Substitutions in a minibinder against a DUF1642 domain

The site on this DUF1642 domain-containing protein from Bacilli posed a mixed chemical problem. Many acidic side chains, which are costly to remove from water without a partner, lay among aromatic rings, amides and an arginine. A helical binder of 73 residues had to accommodate this patchwork.

Target: MRYEAKIISENPNIEEELKIKIKDIELLCFVEEYKCSVEVGQEYIVELETVVFDDLDIEKSTLQAKEITQVADSFAYFIRGVFHPSSKKIDSGIEIDLADEDISDFWYLENQFVALNVDRFNIDVIEKVNK

Starting binder: NGEELRAFFQRKFASIGAERFQRVLDEALEENGGAGAYDLSDLKDLREAARLMNEKLYEERDERRRRKRRRRQ

Computed backbone of the complex, before any changes:
């Protein structure tokens, strides 16, 4: 899925680390490869991929809230939102694609608030927004 | 800055836990010339070790997903 994101910060010593903002949500993202140069404060079209290194575990949430929260100063995130396994998406304030083959196992949680963890947001910076 | 790179290294792998971290590191280096080929106090070697670990983690994830597909058939 593509987003319009503002580059919030880079780490001059750690090129794999990129902090972005989509709407009101800041994300620390993992960059495997830069295909264009990025400038802090500028807007870009980006693609995000969620990464889970172990098994994806999704639980029904009694708290009916949308949330994306960084876990312990890492690339990992806790995500709460309205879950759509039919389209492999979660609405956590921004709509996030879940690219895991086990999503269909959670069919019974369609259109419910759930909570899950992802190990990283991998980012691909596609092109600068010119305006 | 070596401290920043080491913090990044830890941040990059924090979610997988200490036991898996050590196993994946050991296996990644063994598969790529052996642990003796790397000096993790050297920033170039530390960065390469992190890259190899990252590749290993994705390979393990992909292998797990392939095994799950077979069981469903």
């Amino acid at each position: 899925m593509r987003y319009e994101a503002k580059i919030i910060s880079e780490n001059p010593n750690i090129e794999e680390e990129l902090k972005i903002k989509i709407k009101d949500i800041e994300l620390l993202c993992f960059v495997e490869e830069y295909k264009c140069s990025v400038e802090v404060g500028q807007e870009y079209i980006v693609e995000l991929e969620t990464v889970v290194f172990d098994d994806l575990d999704i639980e029904k949430s009694t708290l009916q809230a949308k949330e994306i929260t960084q876990v312990a100063d890492s690339f990992a995130y806790f995500i709460r939102g309205v879950f759509h396994p039919s389209s492999k998406k979660i609405d956590s304030g921004i709509e996030i694609d879940l690219a895991d083959e086990d999503i269909s196992d959670f069919w019974y949680l369609e259109n419910q608030f759930v909570a899950l963890n992802v190990d990283r947001f991998n980012i691909d910076v596609i092109e600068k927004v010119n305006k | 800055n070596g401290e920043e790179l080491r913090a990044f290294f830890q941040r990059k792998f924090a979610s997988i836990g200490a036991e898996r971290f050590q196993r994946v590191l050991d296996e990644a280096l063994e598969e790529n010339g052996g642990a003796g080929a790397y000096d993790l106090s050297d920033l170039k070697d530390l960065r390469e070790a992190a890259r190899l670990m990252n590749e290993k983690l994705y390979e393990e994830r992909d292998e797990r997903r392939r095994r799950k597909r077979r069981r469903r058939q």

All structures and effects reported here were computed, and none was measured. Each step applied substitutions to the binder and was compared with the baseline, the best design up to that point.

Step 1. L57I with R72E lowered predicted binding. In the baseline, L57 lay against target F53, and R72 formed salt bridges with target D102 and D105. The variant could not be placed reliably on the target. A glutamate facing these aspartates may have been repelled, although its effect was not separated from that of the branched isoleucine.

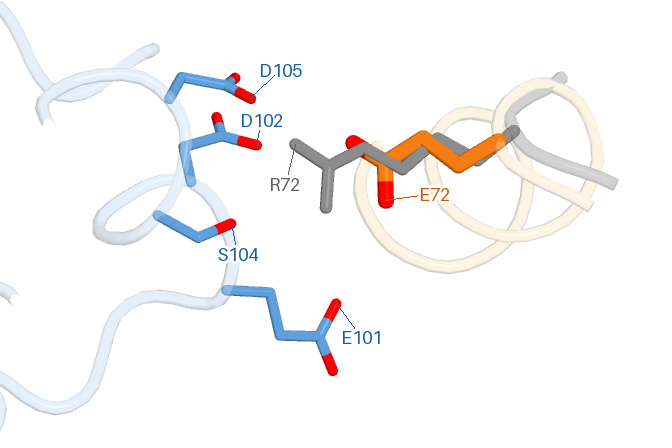
R72E overlaid on the baseline pose near target E101, D102, S104 and D105, with the old side chain gray, the new one orange and target residues blue. In every panel, a dashed line is a polar contact in that particular model; some don't hold up in repeat predictions, and the text doesn't count them.

Step 2. The N1H/N54L variant lost predicted affinity. N1 had no persistent contact, whereas N54, in helix 3, hydrogen-bonded to target R120. No dependable pose emerged. Leucine cannot accept that bond, which made N54L the likelier cause.

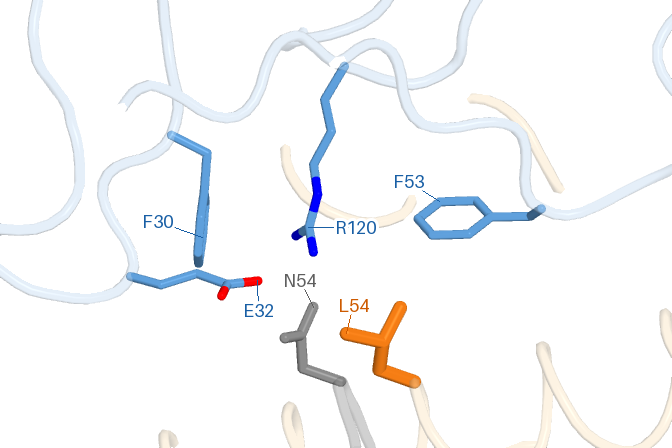
N54L with target F30, E32, F53 and R120.

Step 3. With E4L, engagement of the target was predicted to be preserved. E4, in helix 1, had hydrogen-bonded to target N11 and N13. Leucine rested against N13 instead, and binder R11 gained packing and a backbone hydrogen bond with target F75. The glutamate's bonds thus seemed replaceable, but the baseline was retained.

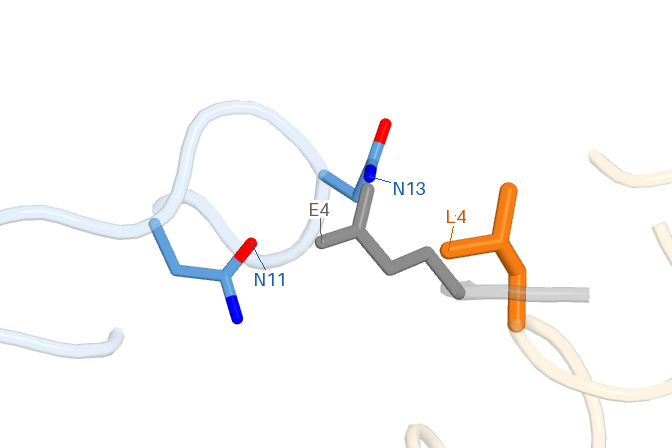
E4L beside target N11 and N13.

Step 4. The F13E/Y58F mutant looked like a large setback in the model. F13 had only grazed target R120, while Y58 had contacted target V51 and F53 and hydrogen-bonded to N122. The variant's pose was uncertain. Removing the tyrosine hydroxyl and exchanging a ring for a carboxylate near an acidic surface could each have contributed.

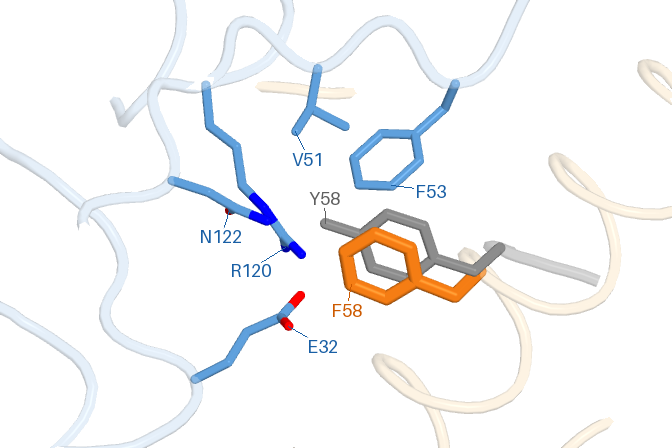
Y58F among target E32, V51, F53, R120 and N122.

Step 5. R11L with N54L reduced predicted binding. R11 had formed salt bridges with target E17 and D73 and lain along D73 and S74, and N54 had bonded to target R120. Leucines could supply neither the charge nor the hydrogen bond, and no reliable pose was found. The recurrence of N54L cast suspicion on it, though it was never tested alone.

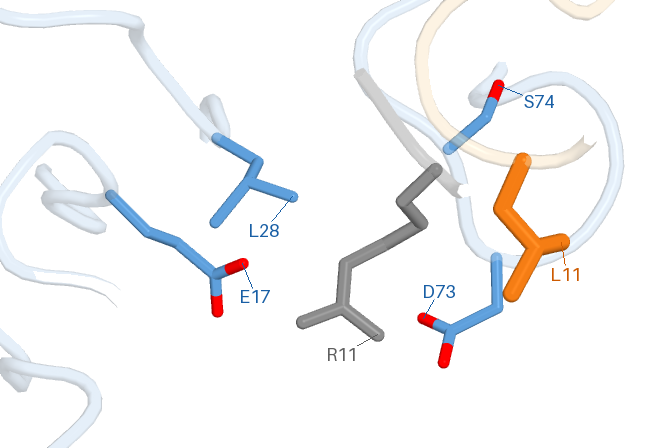
R11L near target E17, L28, D73 and S74.

Step 6. The E4F/R72K variant roughly kept its predicted affinity. Phenylalanine traded the hydrogen bonds of E4 for contact with target N13, and lysine maintained the salt bridges to target D102 and D105, as expected of another cation. Binder R11 gained contact with target L28 and F75, while binder K12 left target F30. Neither substitution was kept.

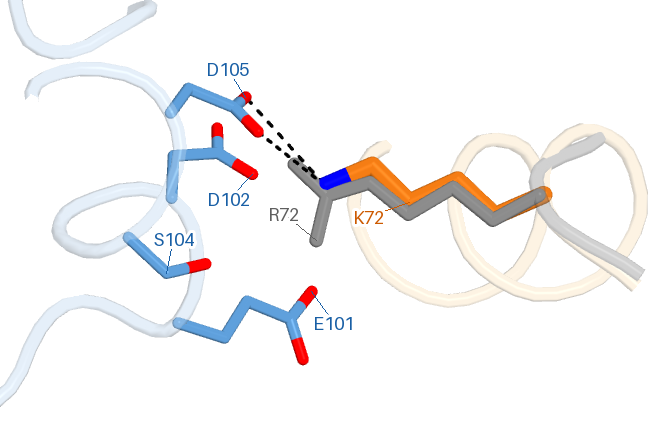
R72K with target E101, D102, S104 and D105.

Step 7. With K68Q, engagement was predicted to be impaired. K68, late in helix 3, had paired with target D55 and D102, and the variant lacked a trustworthy pose. Since glutamine is polar but neutral, this single substitution suggested that the positive charge mattered.

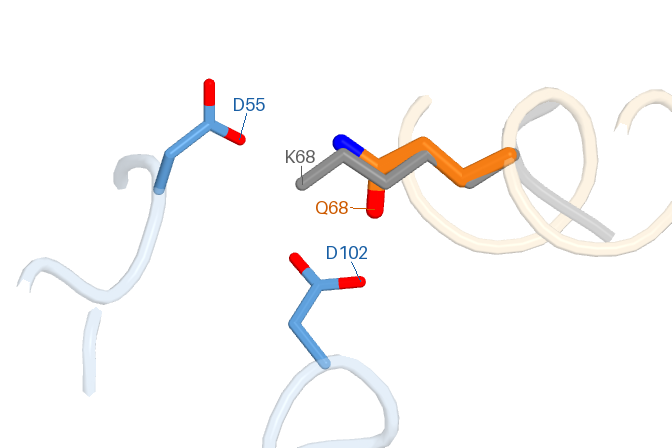
K68Q overlaid on the baseline pose beside target D55 and D102.

Step 8. The F9Y/K12R mutant looked like a large improvement in the model. F9 had made no stable contact, but tyrosine lay against target I14 and E16 and hydrogen-bonded to E16. K12 had contacted target F30 and the backbone of R120. Arginine instead formed salt bridges with target E17 and D73, packed against L28, S74 and F75, and bonded to the backbone of D73 and F75. Its broad guanidinium group plausibly suited this cluster of acceptors.

Binder F13 also settled onto target F30 and F75, and binder L5 onto target N13, while binder R11 and Y58 lost packing with target D73 and V51, respectively. The credit could not be divided between the substitutions, and both entered the baseline.

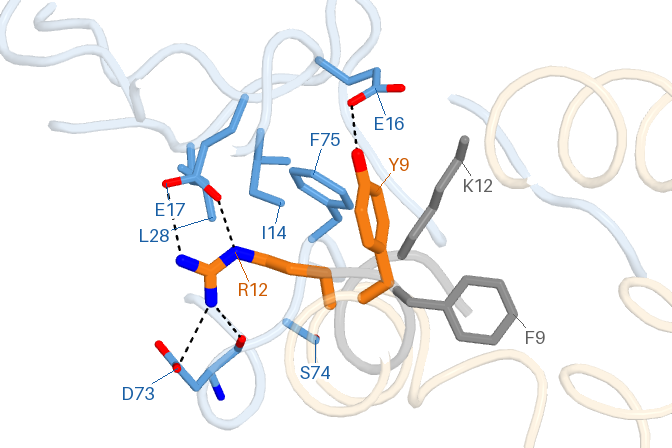
K12R and F9Y with target I14, E16, E17, L28, D73, S74 and F75.

Step 9. L43I left predicted binding about level. The helix 3 leucine had touched target N13, whereas isoleucine made no lasting contact, and binder L5 picked up target I14. The lost contact appeared peripheral, and the baseline stood.

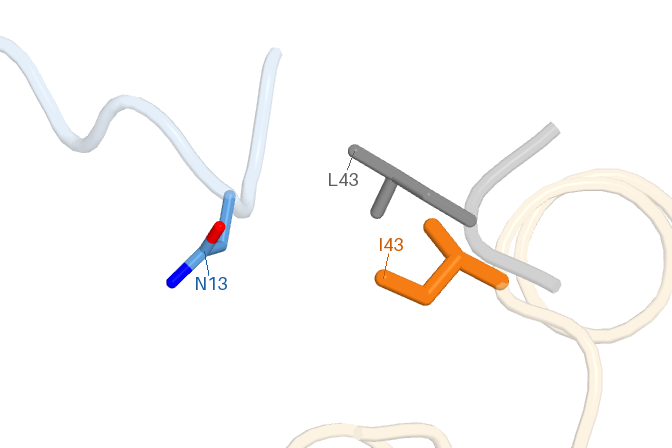
L43I near target N13.

Step 10. The N54D/R64N variant approximately held its predicted affinity. N54 had contacted target F30 and bonded to R120, and aspartate formed a salt bridge with R120, preserving a polar partner for it. R64 had paired with target D54 and bonded to the backbone of F53, whereas asparagine bonded to target D55. In helix 1, Y9 lost its hold on target I14 and its bond to E16, while binder F8 and R11 gained contacts. These exchanges may have cancelled, and the pair was not adopted.

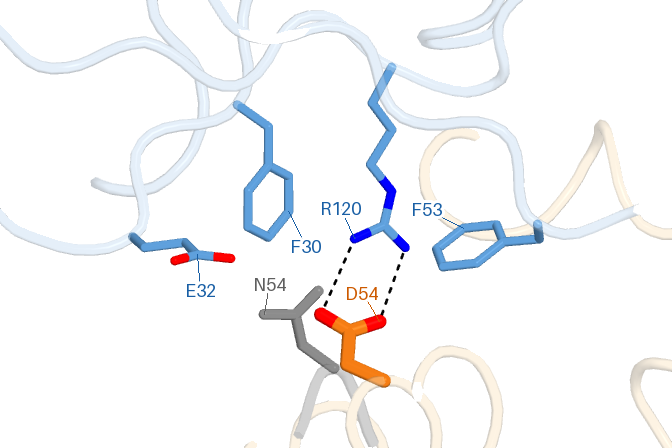
N54D with target F30, E32, F53 and R120.

Step 11. With L5Y and Y9E, engagement was expected to weaken. L5 had contacted target N13, but tyrosine only brushed target E16. Glutamate at position 9 lost the tyrosine's contacts with target I14 and E16. Binder E4 gained contacts, but binder R12 lost its links to target E17, L28 and the D73 backbone. Added bulk or an acid near E16 may have displaced helix 1.

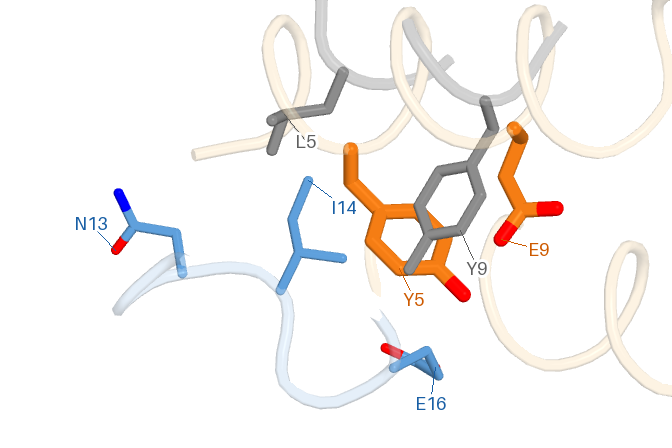
Y9E and L5Y near target N13, I14 and E16.

Step 12. The R51K/R64H mutant looked like an improvement in the model. Neither residue at position 51 made steady contact. Histidine gave up the arginine's salt bridge to target D54 and bond to the F53 backbone, but lay against and hydrogen-bonded to target D54 and D55. The compact ring probably fitted this loop better, although R64H was not isolated. Both substitutions were carried forward.

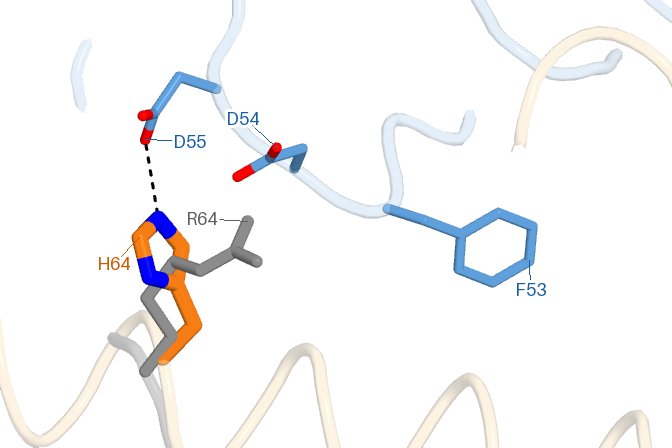
R64H beside target F53, D54 and D55.

Step 13. Y58F alone lowered predicted binding. In this baseline, Y58 hydrogen-bonded to target E32, R120 and N122 and contacted E32 and F53. Phenylalanine packed against target V51, F53 and R120 but made none of those bonds, and binder R65 lost packing with target E101. Ring contact evidently did not compensate for the hydroxyl.

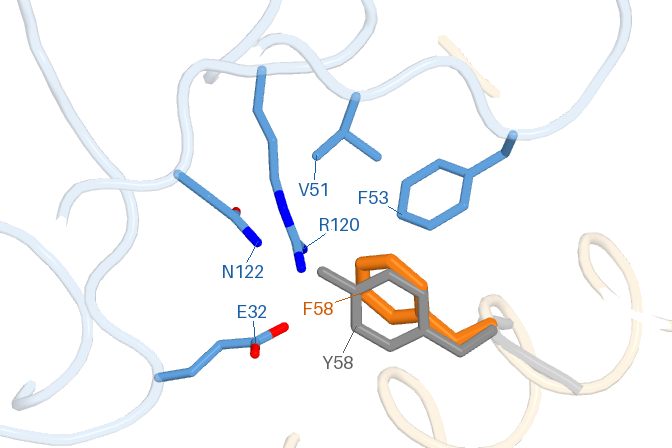
Y58F with target E32, V51, F53, R120 and N122.

Step 14. The L5M/Y58D variant lost much of its predicted affinity. Methionine retained the leucine's contacts with target N13 and I14. Aspartate formed a salt bridge with target R120, but gave up the tyrosine's ring packing and hydrogen-bond network and brought negative charge close to target E32. Binder R65 also lost its pairing with target D100, and new packing by binder I16 and R61 did not compensate. Y58D was the probable cause.

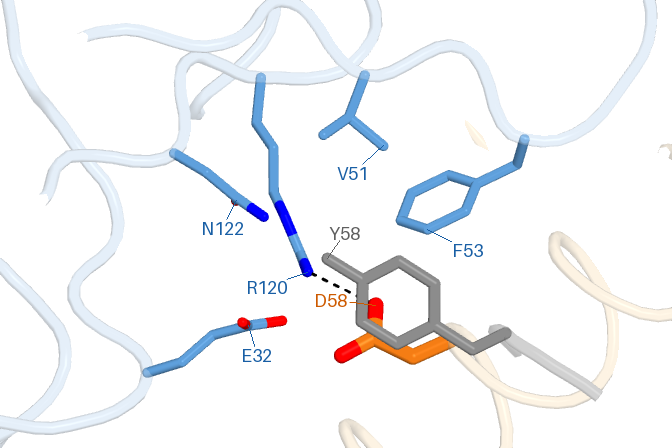
Y58D with target E32, V51, F53, R120 and N122.

Step 15. With F8A, engagement was predicted to be enhanced. The helix 1 phenylalanine had rested on target I14, which alanine scarcely reached. The contacts did not explain the gain, though a smaller residue may have eased crowding. F8A joined the baseline.

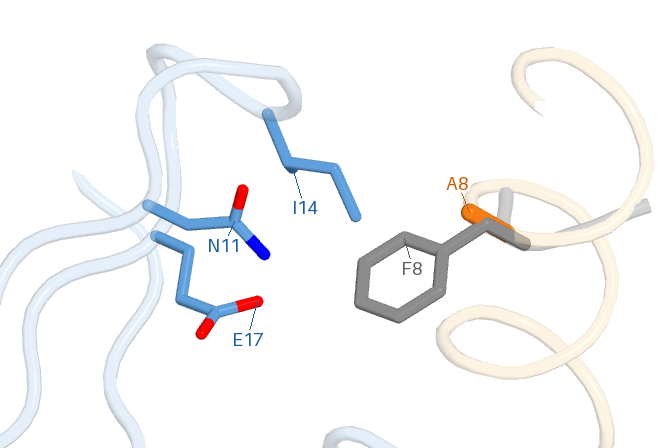
F8A near target N11, I14 and E17.

Step 16. The R11H/R72I mutant looked essentially unchanged in predicted binding. R11 had lain against target D73, and histidine bonded to its backbone. Isoleucine lost the salt bridges to target D102 and D105. Binder K68 also lost its pairing with D102, and binder R47 its bond to target P12, while binder I16, Y58 and R65 gained contacts. A cation at position 72 thus seemed dispensable here. The baseline was retained.

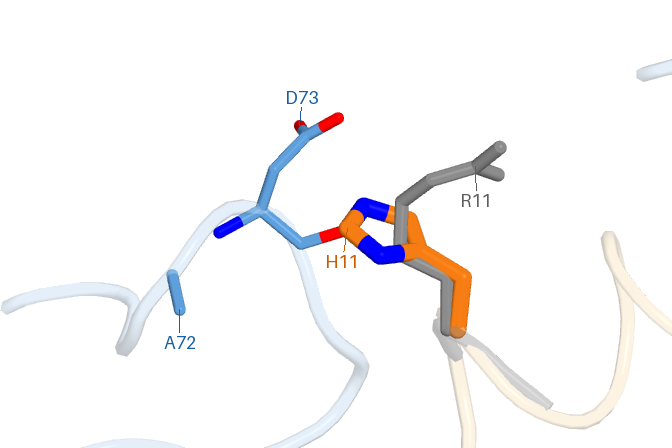
R11H beside target A72 and D73.

The best design was that of step 15, carrying F8A, F9Y, K12R, R51K and R64H. Its predicted binding was far better than that of the starting binder, and its interface was modelled with confidence.

Final binder: NGEELRAAYQRRFASIGAERFQRVLDEALEENGGAGAYDLSDLKDLREAAKLMNEKLYEERDEHRRRKRRRRQ

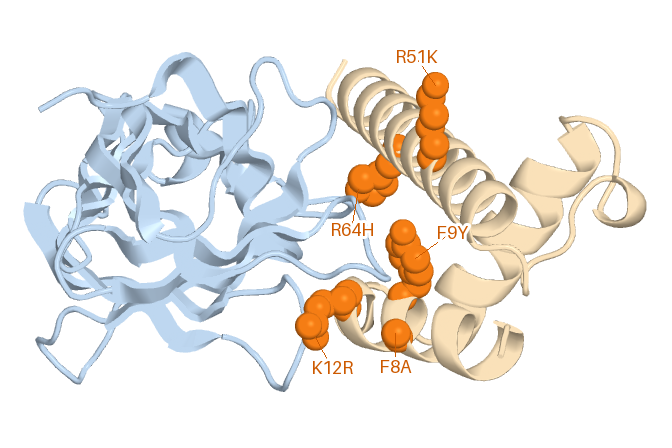
The final complex, with the target pale blue, the binder pale orange and side chains that differ from the start as orange spheres.

In helix 1, the predictions favored arginine at binder position 12, facing target E17, D73 and F75, together with tyrosine at 9 against target I14 and E16. A small residue was preferred at 8, and F13 covered target F30 and F75. In helix 3, they favored tyrosine at 58, with its ring on target F53 and its hydroxyl among E32, R120 and N122. They also supported a hydrogen-bond acceptor at 54 for target R120, histidine at 64 for target D54 and D55, and a cation at 68 near target D55 and D102.

Binder positions 4, 11, 43 and 72 tolerated some variation. The predictions argued most directly against removing the hydroxyl at 58 or the charge at 68. Less certainly, because these came in pairs, they disfavored leucine at 54 and acids at 9, 13, 58 or 72, where the neighboring target surface was already negative.